Client: Which surface of the target, a helix-turn-helix DNA binding domain protein, does this antibody Fv cover?

Consultant: It lies across two helices and their adjoining loops, a face with acidic, basic and small polar side chains. Every structure and outcome here is a prediction, with no measured affinity behind it.

Client: The target sequence is: MTTSTVHSRTPQFQLKDRLRLAREQRELEQIEIAAELGMSRATISNYERGVTAPGKLALNAWAAVCGVDPEWLRTGTPGEP

The starting Fv, numbered sequentially along each chain, is: VH: QVQLLQGGAGLLKPSETLSLTCAVYGGSLRNLTWSWIRQPPGKGLEWIGEIDASGYADYNPSLESRISISVDTSKNQVFLRVRFVTAADTAVYFCSGHIFFTTGGPPIDIWGQGTMVTVSS VL: DIVMTQSPLSLPVTPGEPASISCRSSQSLLGSSGNNFLVWYLQKPGQAPHLLIYLASNRASGVPGRFSGSGSGTDFTLKISRVEVEDVGVYYCMQHKQIPDTFGQGTKLEIK

Co-folded model of the target and the binder:
Amino acid sequence: MTTSTVHSRTPQFQLKDRLRLAREQRELEQIEIAAELGMSRATISNYERGVTAPGKLALNAWAAVCGVDPEWLRTGTPGEP
Amino acid sequence: QVQLLQGGAGLLKPSETLSLTCAVYGGSLRNLTWSWIRQPPGKGLEWIGEIDASGYADYNPSLESRISISVDTSKNQVFLRVRFVTAADTAVYFCSGHIFFTTGGPPIDIWGQGTMVTVSS
Amino acid sequence: DIVMTQSPLSLPVTPGEPASISCRSSQSLLGSSGNNFLVWYLQKPGQAPHLLIYLASNRASGVPGRFSGSGSGTDFTLKISRVEVEDVGVYYCMQHKQIPDTFGQGTKLEIK
């Protein structure tokens, strides 16, 4: 559930930011996650710059490699248990 | 055996756009990263940028504003454009196809023979 | 950018003798995978560079056994156990950990 008030707003990370944060918190280099996902380093970089977005399968694999909640990765909001 | 054939104009005037091609024979662009590297006369190597077969590119930040790298999979070619050239862009330009880190195979590293580019002063 | 520093820059050698080239990086090249993202190239006169060593210590296909790479983190070494005349050229280390890929200055190996 998303709420907005006149008096406060919490900045939200965009998908590109959540992708980068998920990778960085595992201390993985872009070339390392690229190898895990079967992608080039350039593809990873373009996702993290927001030039293009990963598809559903790539996003789920990213979440699995980085050990994060895939719903949080996709939306910025944790999924239900 | 995969081979790389480089083409493009070798003599430019300042402010012109450098355009180089790298044609791939005996294989395909798929599954490799393609890079451009340059070497000024008598000097070391400088990485310019890279691109994959899907067209996703990354560039050396020092050159990024002037560079584009593109790929045409139907022609099996990789291209480099460097805008607003100066004498500092005089170098031999190499294209290279590579995978250095993989989970399932040996590395690949294939280079063209280079194209000498001279920018007049 | 990760700065790569090679030494020596000039390396005259008598055929049959060993040679050793040092490469130091300004940041660790060791990833979480346990790999060091360091590559060694040889550029023979008039040719494009060709791969000698990848991931710091693995010989590329077709590279003679007299070549070996070692080191981890920030300090790396290329060794040639017995130099042959065909080994002349400029040796480069390159890091492939972070964009932009960066090269050392090169070490020119030449016959005395």

The first design is light-chain S33R/I99V. S33 hydrogen-bonds to target E32, and I99 rests against target R41. How does it fare?

Consultant: It ranks higher and becomes the parent sequence. R33 keeps the backbone hydrogen bond to E32, lies against target L28 and forms a salt bridge with target E36, while V99 still touches R41. With two mutations together, this comparison credits neither alone.

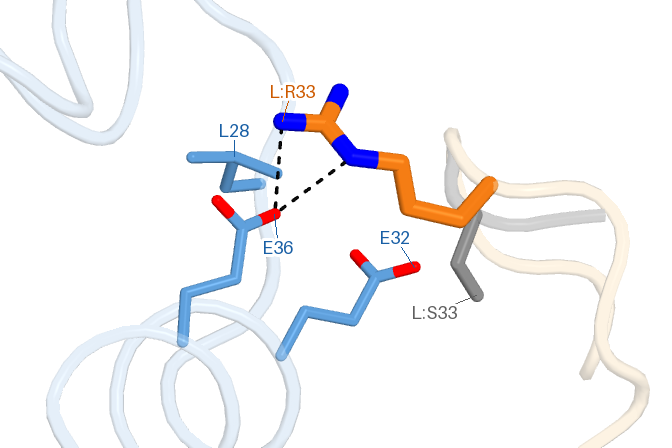
Light-chain S33R is shown with target L28, E32 and E36; in the close-ups, old side chains are gray, new ones orange and target residues blue. Dashes in these pictures mark polar contacts in a single prediction; a bond that most other predictions lack is treated as absent in the text.

Client: What about heavy-chain D58T/light-chain H96F? D58 hydrogen-bonds to target S45 and pairs with target R49; H96 touches target I31 and hydrogen-bonds to R41.

Consultant: That design is inferior by the score. T58 only grazes the target, and neighboring heavy-chain A57 loses its backbone bond to R49. F96 keeps the I31 contact, but of its bonds to R41 only the backbone one survives. Either loss of polar contacts could be responsible.

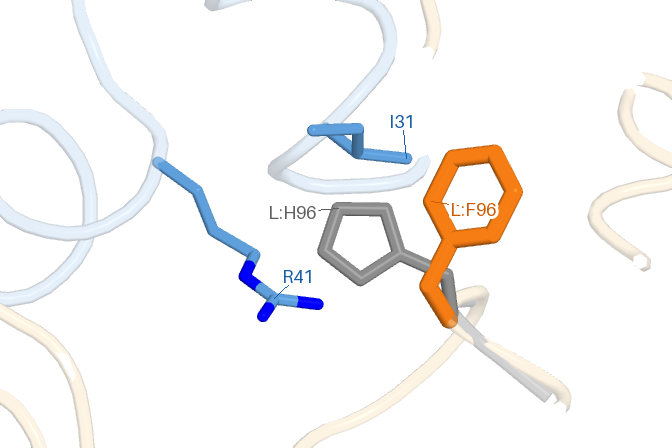
Light-chain H96F is shown beside target I31 and R41.

Client: Light-chain F37, in CDR-L1, sits against target I31 and E32. What does F37T do?

Consultant: It ranks far lower, with no reliable placement of the Fv on the target. Threonine is probably too small to replace the ring's broad contact with that helix.

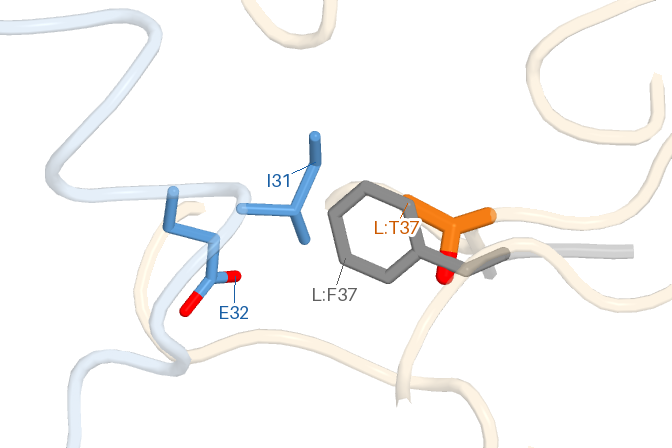
Light-chain F37T appears with target I31 and E32.

Client: And heavy-chain E50W/light-chain S32K? E50 forms a salt bridge with target R41, and S32 hydrogen-bonds to target E27 and E32.

Consultant: The pair is far inferior by the score, and the predicted binding arrangement becomes uncertain. Tryptophan removes a charge partner for R41, and lysine may crowd a spot where serine fits, but their effects cannot be separated.

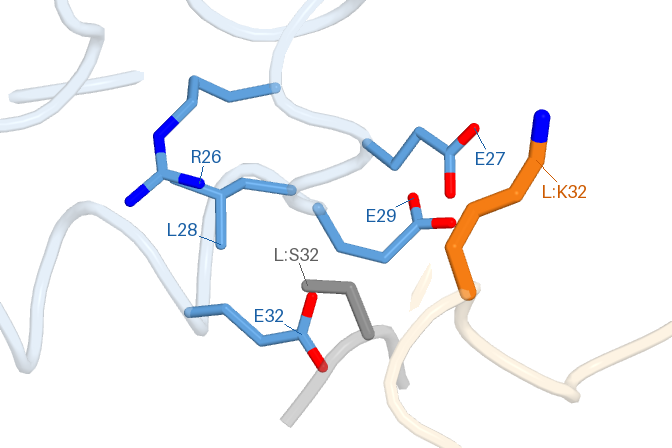
Light-chain S32K is drawn among target R26, E27, L28, E29 and E32.

Client: Heavy-chain P106, in CDR-H3, has no consistent contact with the target. How does P106Y compare?

Consultant: It ranks about level, so the parent sequence stays. Tyrosine finds no lasting contact either, and heavy-chain T103 loses its contact with target A35. Position 106 seems to lie outside the interface.

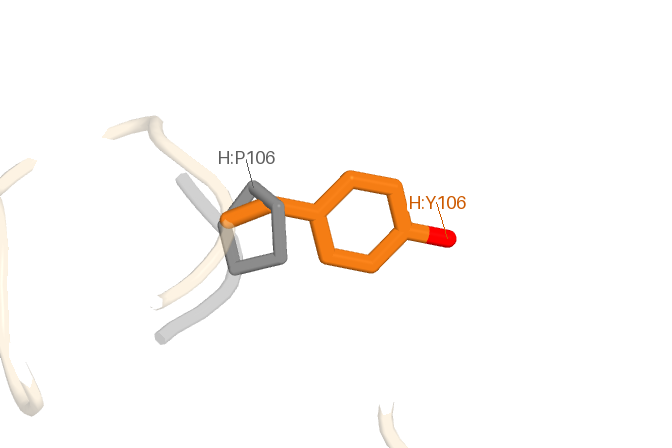
Heavy-chain P106Y is shown, with no target residue near enough to draw.

Client: What happens with light-chain H96V, replacing the CDR-L3 histidine that touches target I31 and bonds to R41?

Consultant: The design ranks lower. Valine retains only the backbone hydrogen bond to R41, and light-chain S32 also loses a bond to target E32. A short, nonpolar side chain apparently can neither reach I31 nor supply histidine's polar contact.

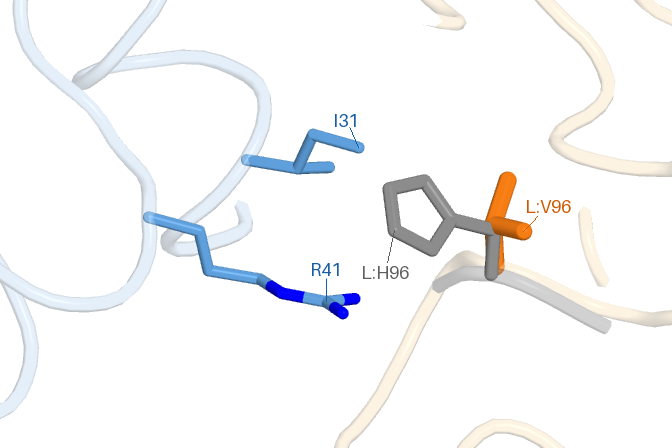
Light-chain H96V is shown with target I31 and R41.

Client: Take heavy-chain D52I/light-chain F37I. D52 hydrogen-bonds to target S40 and T43, and F37 covers target I31 and E32.

Consultant: By the score, this is far inferior, and no dependable complex emerges. Isoleucine cannot accept hydrogen bonds from those two hydroxyls, nor does it offer a flat ring. Since F37T alone has a similarly large effect, the cost of D52I itself is unknown.

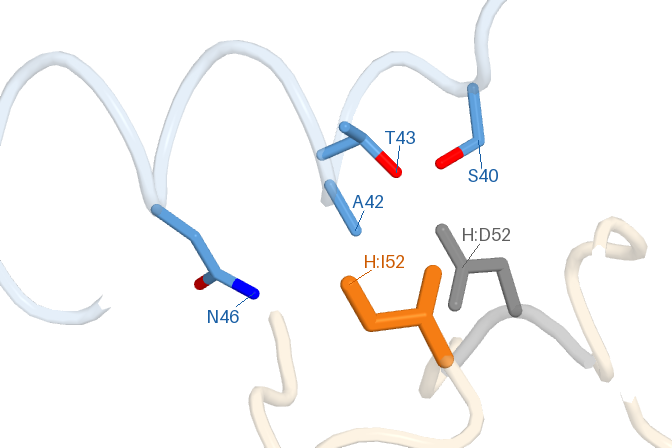
Heavy-chain D52I appears beside target S40, A42, T43 and N46.

Client: How about heavy-chain D58H/light-chain D101E? D58 engages target S45 and R49, while D101 forms a salt bridge with target R41.

Consultant: It falls far lower in the ranking, without a trustworthy docked structure. Histidine gives up the negative charge facing R49; glutamate keeps the charge facing R41 but extends it by a carbon. Either might upset a closely fitted salt bridge.

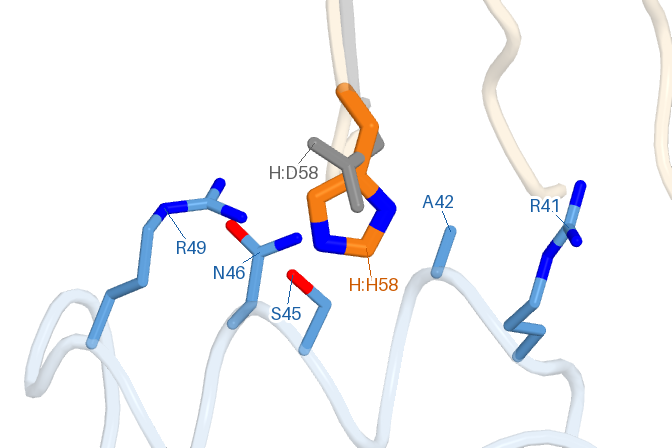
Heavy-chain D58H, with the variant laid onto the earlier design's pose, is shown with target R41, A42, S45, N46 and R49.

Client: And light-chain D101Q alone, at that same salt bridge with target R41?

Consultant: It too ranks far lower. Q101 makes no steady contact, light-chain H96 loses its backbone bond to R41, and heavy-chain D58 now pairs with that arginine. I infer that the short acid at 101 helps hold R41 in position, which a longer, neutral amide cannot do.

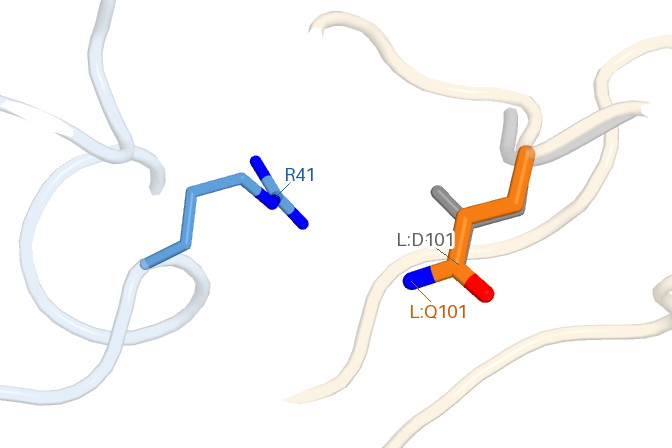
Light-chain D101Q is drawn with target R41.

Client: Light-chain R33 contacts target L28, E32 and E36. What if R33S restores the starting residue?

Consultant: The score is essentially unchanged, and the parent sequence keeps R33. Serine gives up L28 and the E36 salt bridge but makes closer contact with E32, including an extra hydrogen bond. This design differs from the start only by light-chain I99V, so the earlier gain may owe more to valine, though the contacts do not show why.

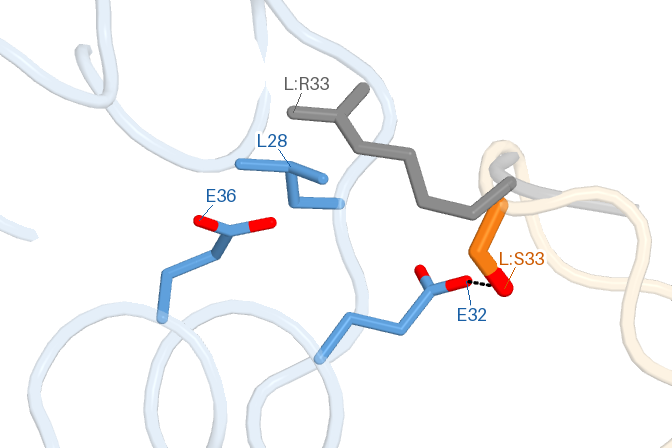
Light-chain R33S is shown with target L28, E32 and E36.

Client: What does heavy-chain D58Y do on its own, in place of the aspartate bonded to target S45 and R49?

Consultant: It is far inferior by the score, leaving the Fv's position unresolved. A bulky, neutral ring probably suits this polar spot poorly. All three designs that replace D58 rank lower, and this one isolates the position.

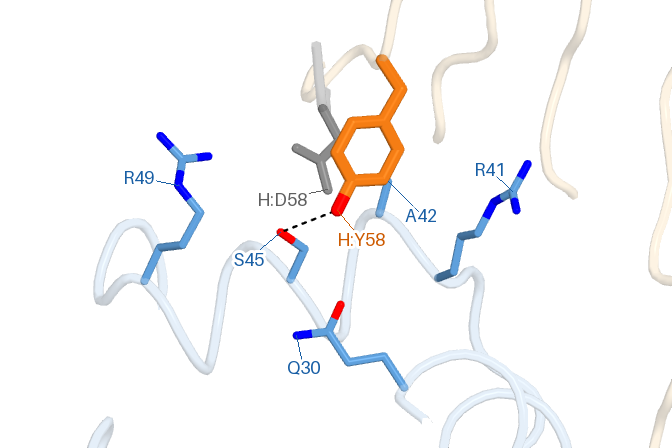
Heavy-chain D58Y appears among target Q30, R41, A42, S45 and R49.

Client: Consider light-chain R33H/F37P. R33 reaches target L28, E32 and E36, and F37 lies on target I31 and E32.

Consultant: This ranks far lower, and the model settles on no convincing complex. Proline removes the aromatic ring and may distort the backbone. Position 33 tolerates serine, so I suspect F37P, although histidine is not tested separately.

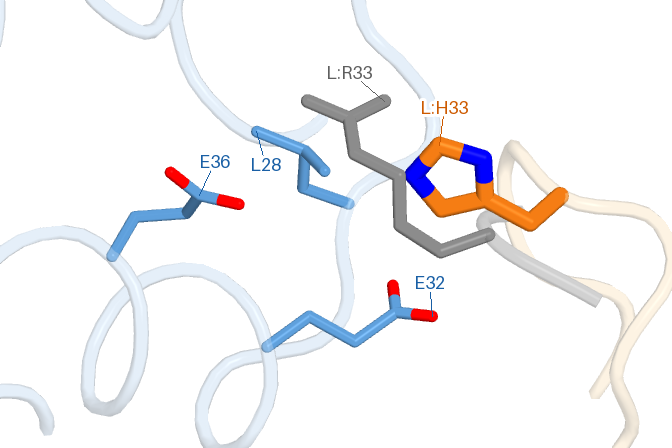
Light-chain R33H is drawn beside target L28, E32 and E36.

Client: Heavy-chain Y56, in CDR-H2, spreads over target A42, T43, N46 and T52. What comes of Y56N?

Consultant: It is superior by the score and becomes the parent sequence. N56 still touches A42, T43 and N46, and adds hydrogen bonds to the latter two. The T52 contact goes, as do the heavy-chain contacts of A57 with N46 and T103 with target A35. A compact amide seems to match this polar patch better than a large ring.

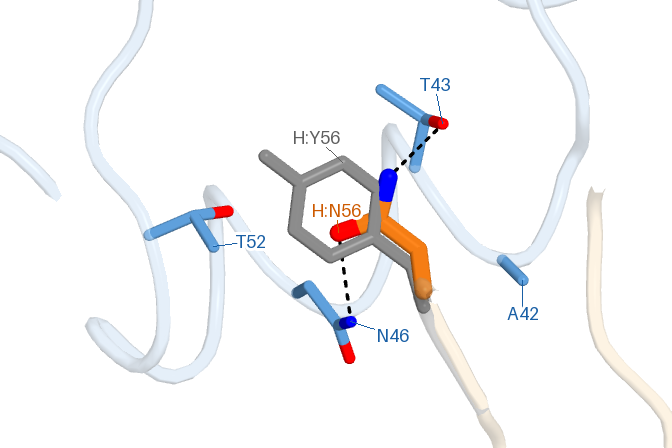
Heavy-chain Y56N is shown with target A42, T43, N46 and T52.

Client: Then what about heavy-chain N56V, given that N56 touches target A42 and bonds to T43 and N46?

Consultant: Valine ranks lower. It touches A42 and N46 but forms neither hydrogen bond, and heavy-chain A57 loses its bond to target R49. The two side chains are similar in size, which suggests that asparagine's advantage comes from its polar group.

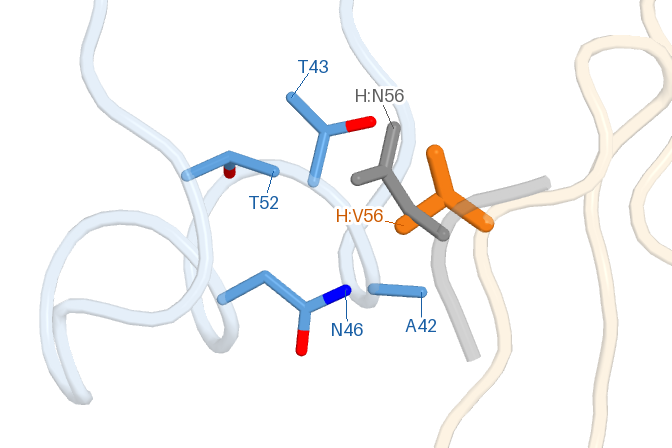
Heavy-chain N56V is shown with target A42, T43, N46 and T52.

Client: Heavy-chain A57 hydrogen-bonds to target R49 through its backbone. How does A57S do?

Consultant: It roughly ties with the parent sequence and is not carried forward. S57 makes the same bond, as expected for a contact that does not use the side chain.

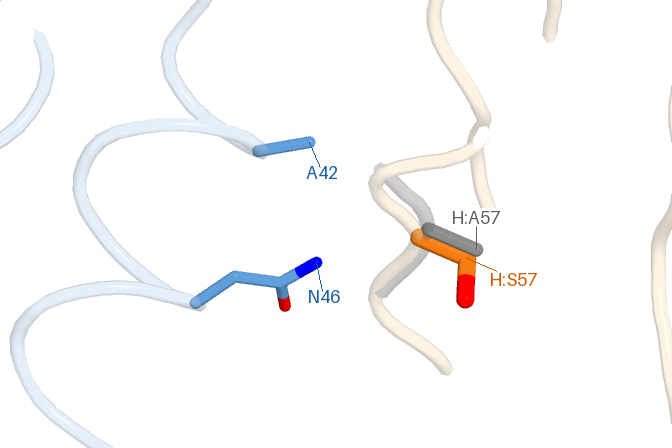
Heavy-chain A57S appears near target A42 and N46.

Client: And heavy-chain T33M/light-chain G31S? T33 only brushes target S40, and G31 scarcely meets target E32.

Consultant: The combination is far inferior by the score. M33 lies against target S40, R41 and A42, and light-chain S31 and N35 bond to E32, but light-chain S32 and R33 lose their hydrogen bonds to it. The added bulk may displace well-fitted contacts, though neither mutation can be singled out.

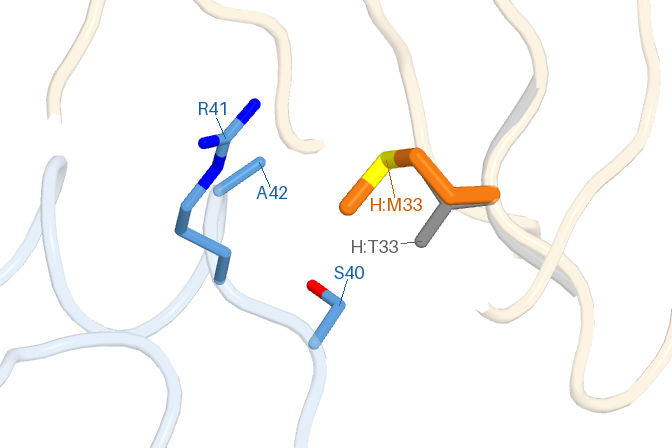
Heavy-chain T33M is drawn with target S40, R41 and A42.

Client: What about light-chain H96D? In this parent sequence, H96 touches target I31 and bonds to R41 through its backbone.

Consultant: It ranks lower. Aspartate keeps the backbone bond, loses I31 and forms no salt bridge with R41. As with valine, the missing contact with I31 is a plausible cause.

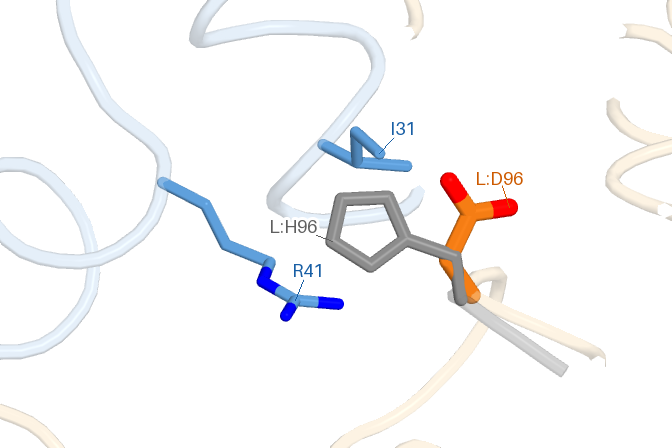
Light-chain H96D is shown beside target I31 and R41.

Client: Which design is best overall?

Consultant: The one carrying heavy-chain Y56N and light-chain S33R/I99V. It ranks far higher than the start, with a moderately confident predicted interface. Its sequence is: VH: QVQLLQGGAGLLKPSETLSLTCAVYGGSLRNLTWSWIRQPPGKGLEWIGEIDASGNADYNPSLESRISISVDTSKNQVFLRVRFVTAADTAVYFCSGHIFFTTGGPPIDIWGQGTMVTVSS VL: DIVMTQSPLSLPVTPGEPASISCRSSQSLLGSRGNNFLVWYLQKPGQAPHLLIYLASNRASGVPGRFSGSGSGTDFTLKISRVEVEDVGVYYCMQHKQVPDTFGQGTKLEIK

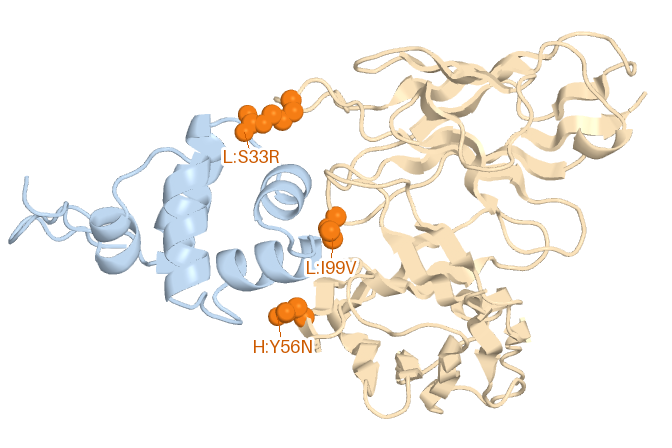
The whole final complex is shown with the target pale blue, the binder pale orange and side chains that differ from the start as orange spheres.

Client: So what does this target want from a binder?

Consultant: The predictions favor acids facing its arginines: light-chain D101 and heavy-chain E50 at R41, and heavy-chain D58 at R49. Single mutations support D101 and D58, while E50 is changed only in a pair. Around target S40, T43 and N46, they favor compact hydrogen-bonding side chains, clearly for heavy-chain N56 and less certainly for heavy-chain D52.

Target I31 appears to want rings against it, supplied by light-chain F37 and H96. The acidic stretch nearby is met by light-chain S32 bonding to E27 and E32, and light-chain K97 pairing with E29. Light-chain 33 accepts serine or arginine, the latter reaching target E36 but also sitting near the like charge of target R26. Valine is tentatively preferred at light-chain 99, while heavy-chain 57 and 106 tolerate the changes tried.

The predictions argue against neutralizing those acids, shrinking the two rings, or adding bulk that disturbs the hydrogen bonds to target E32.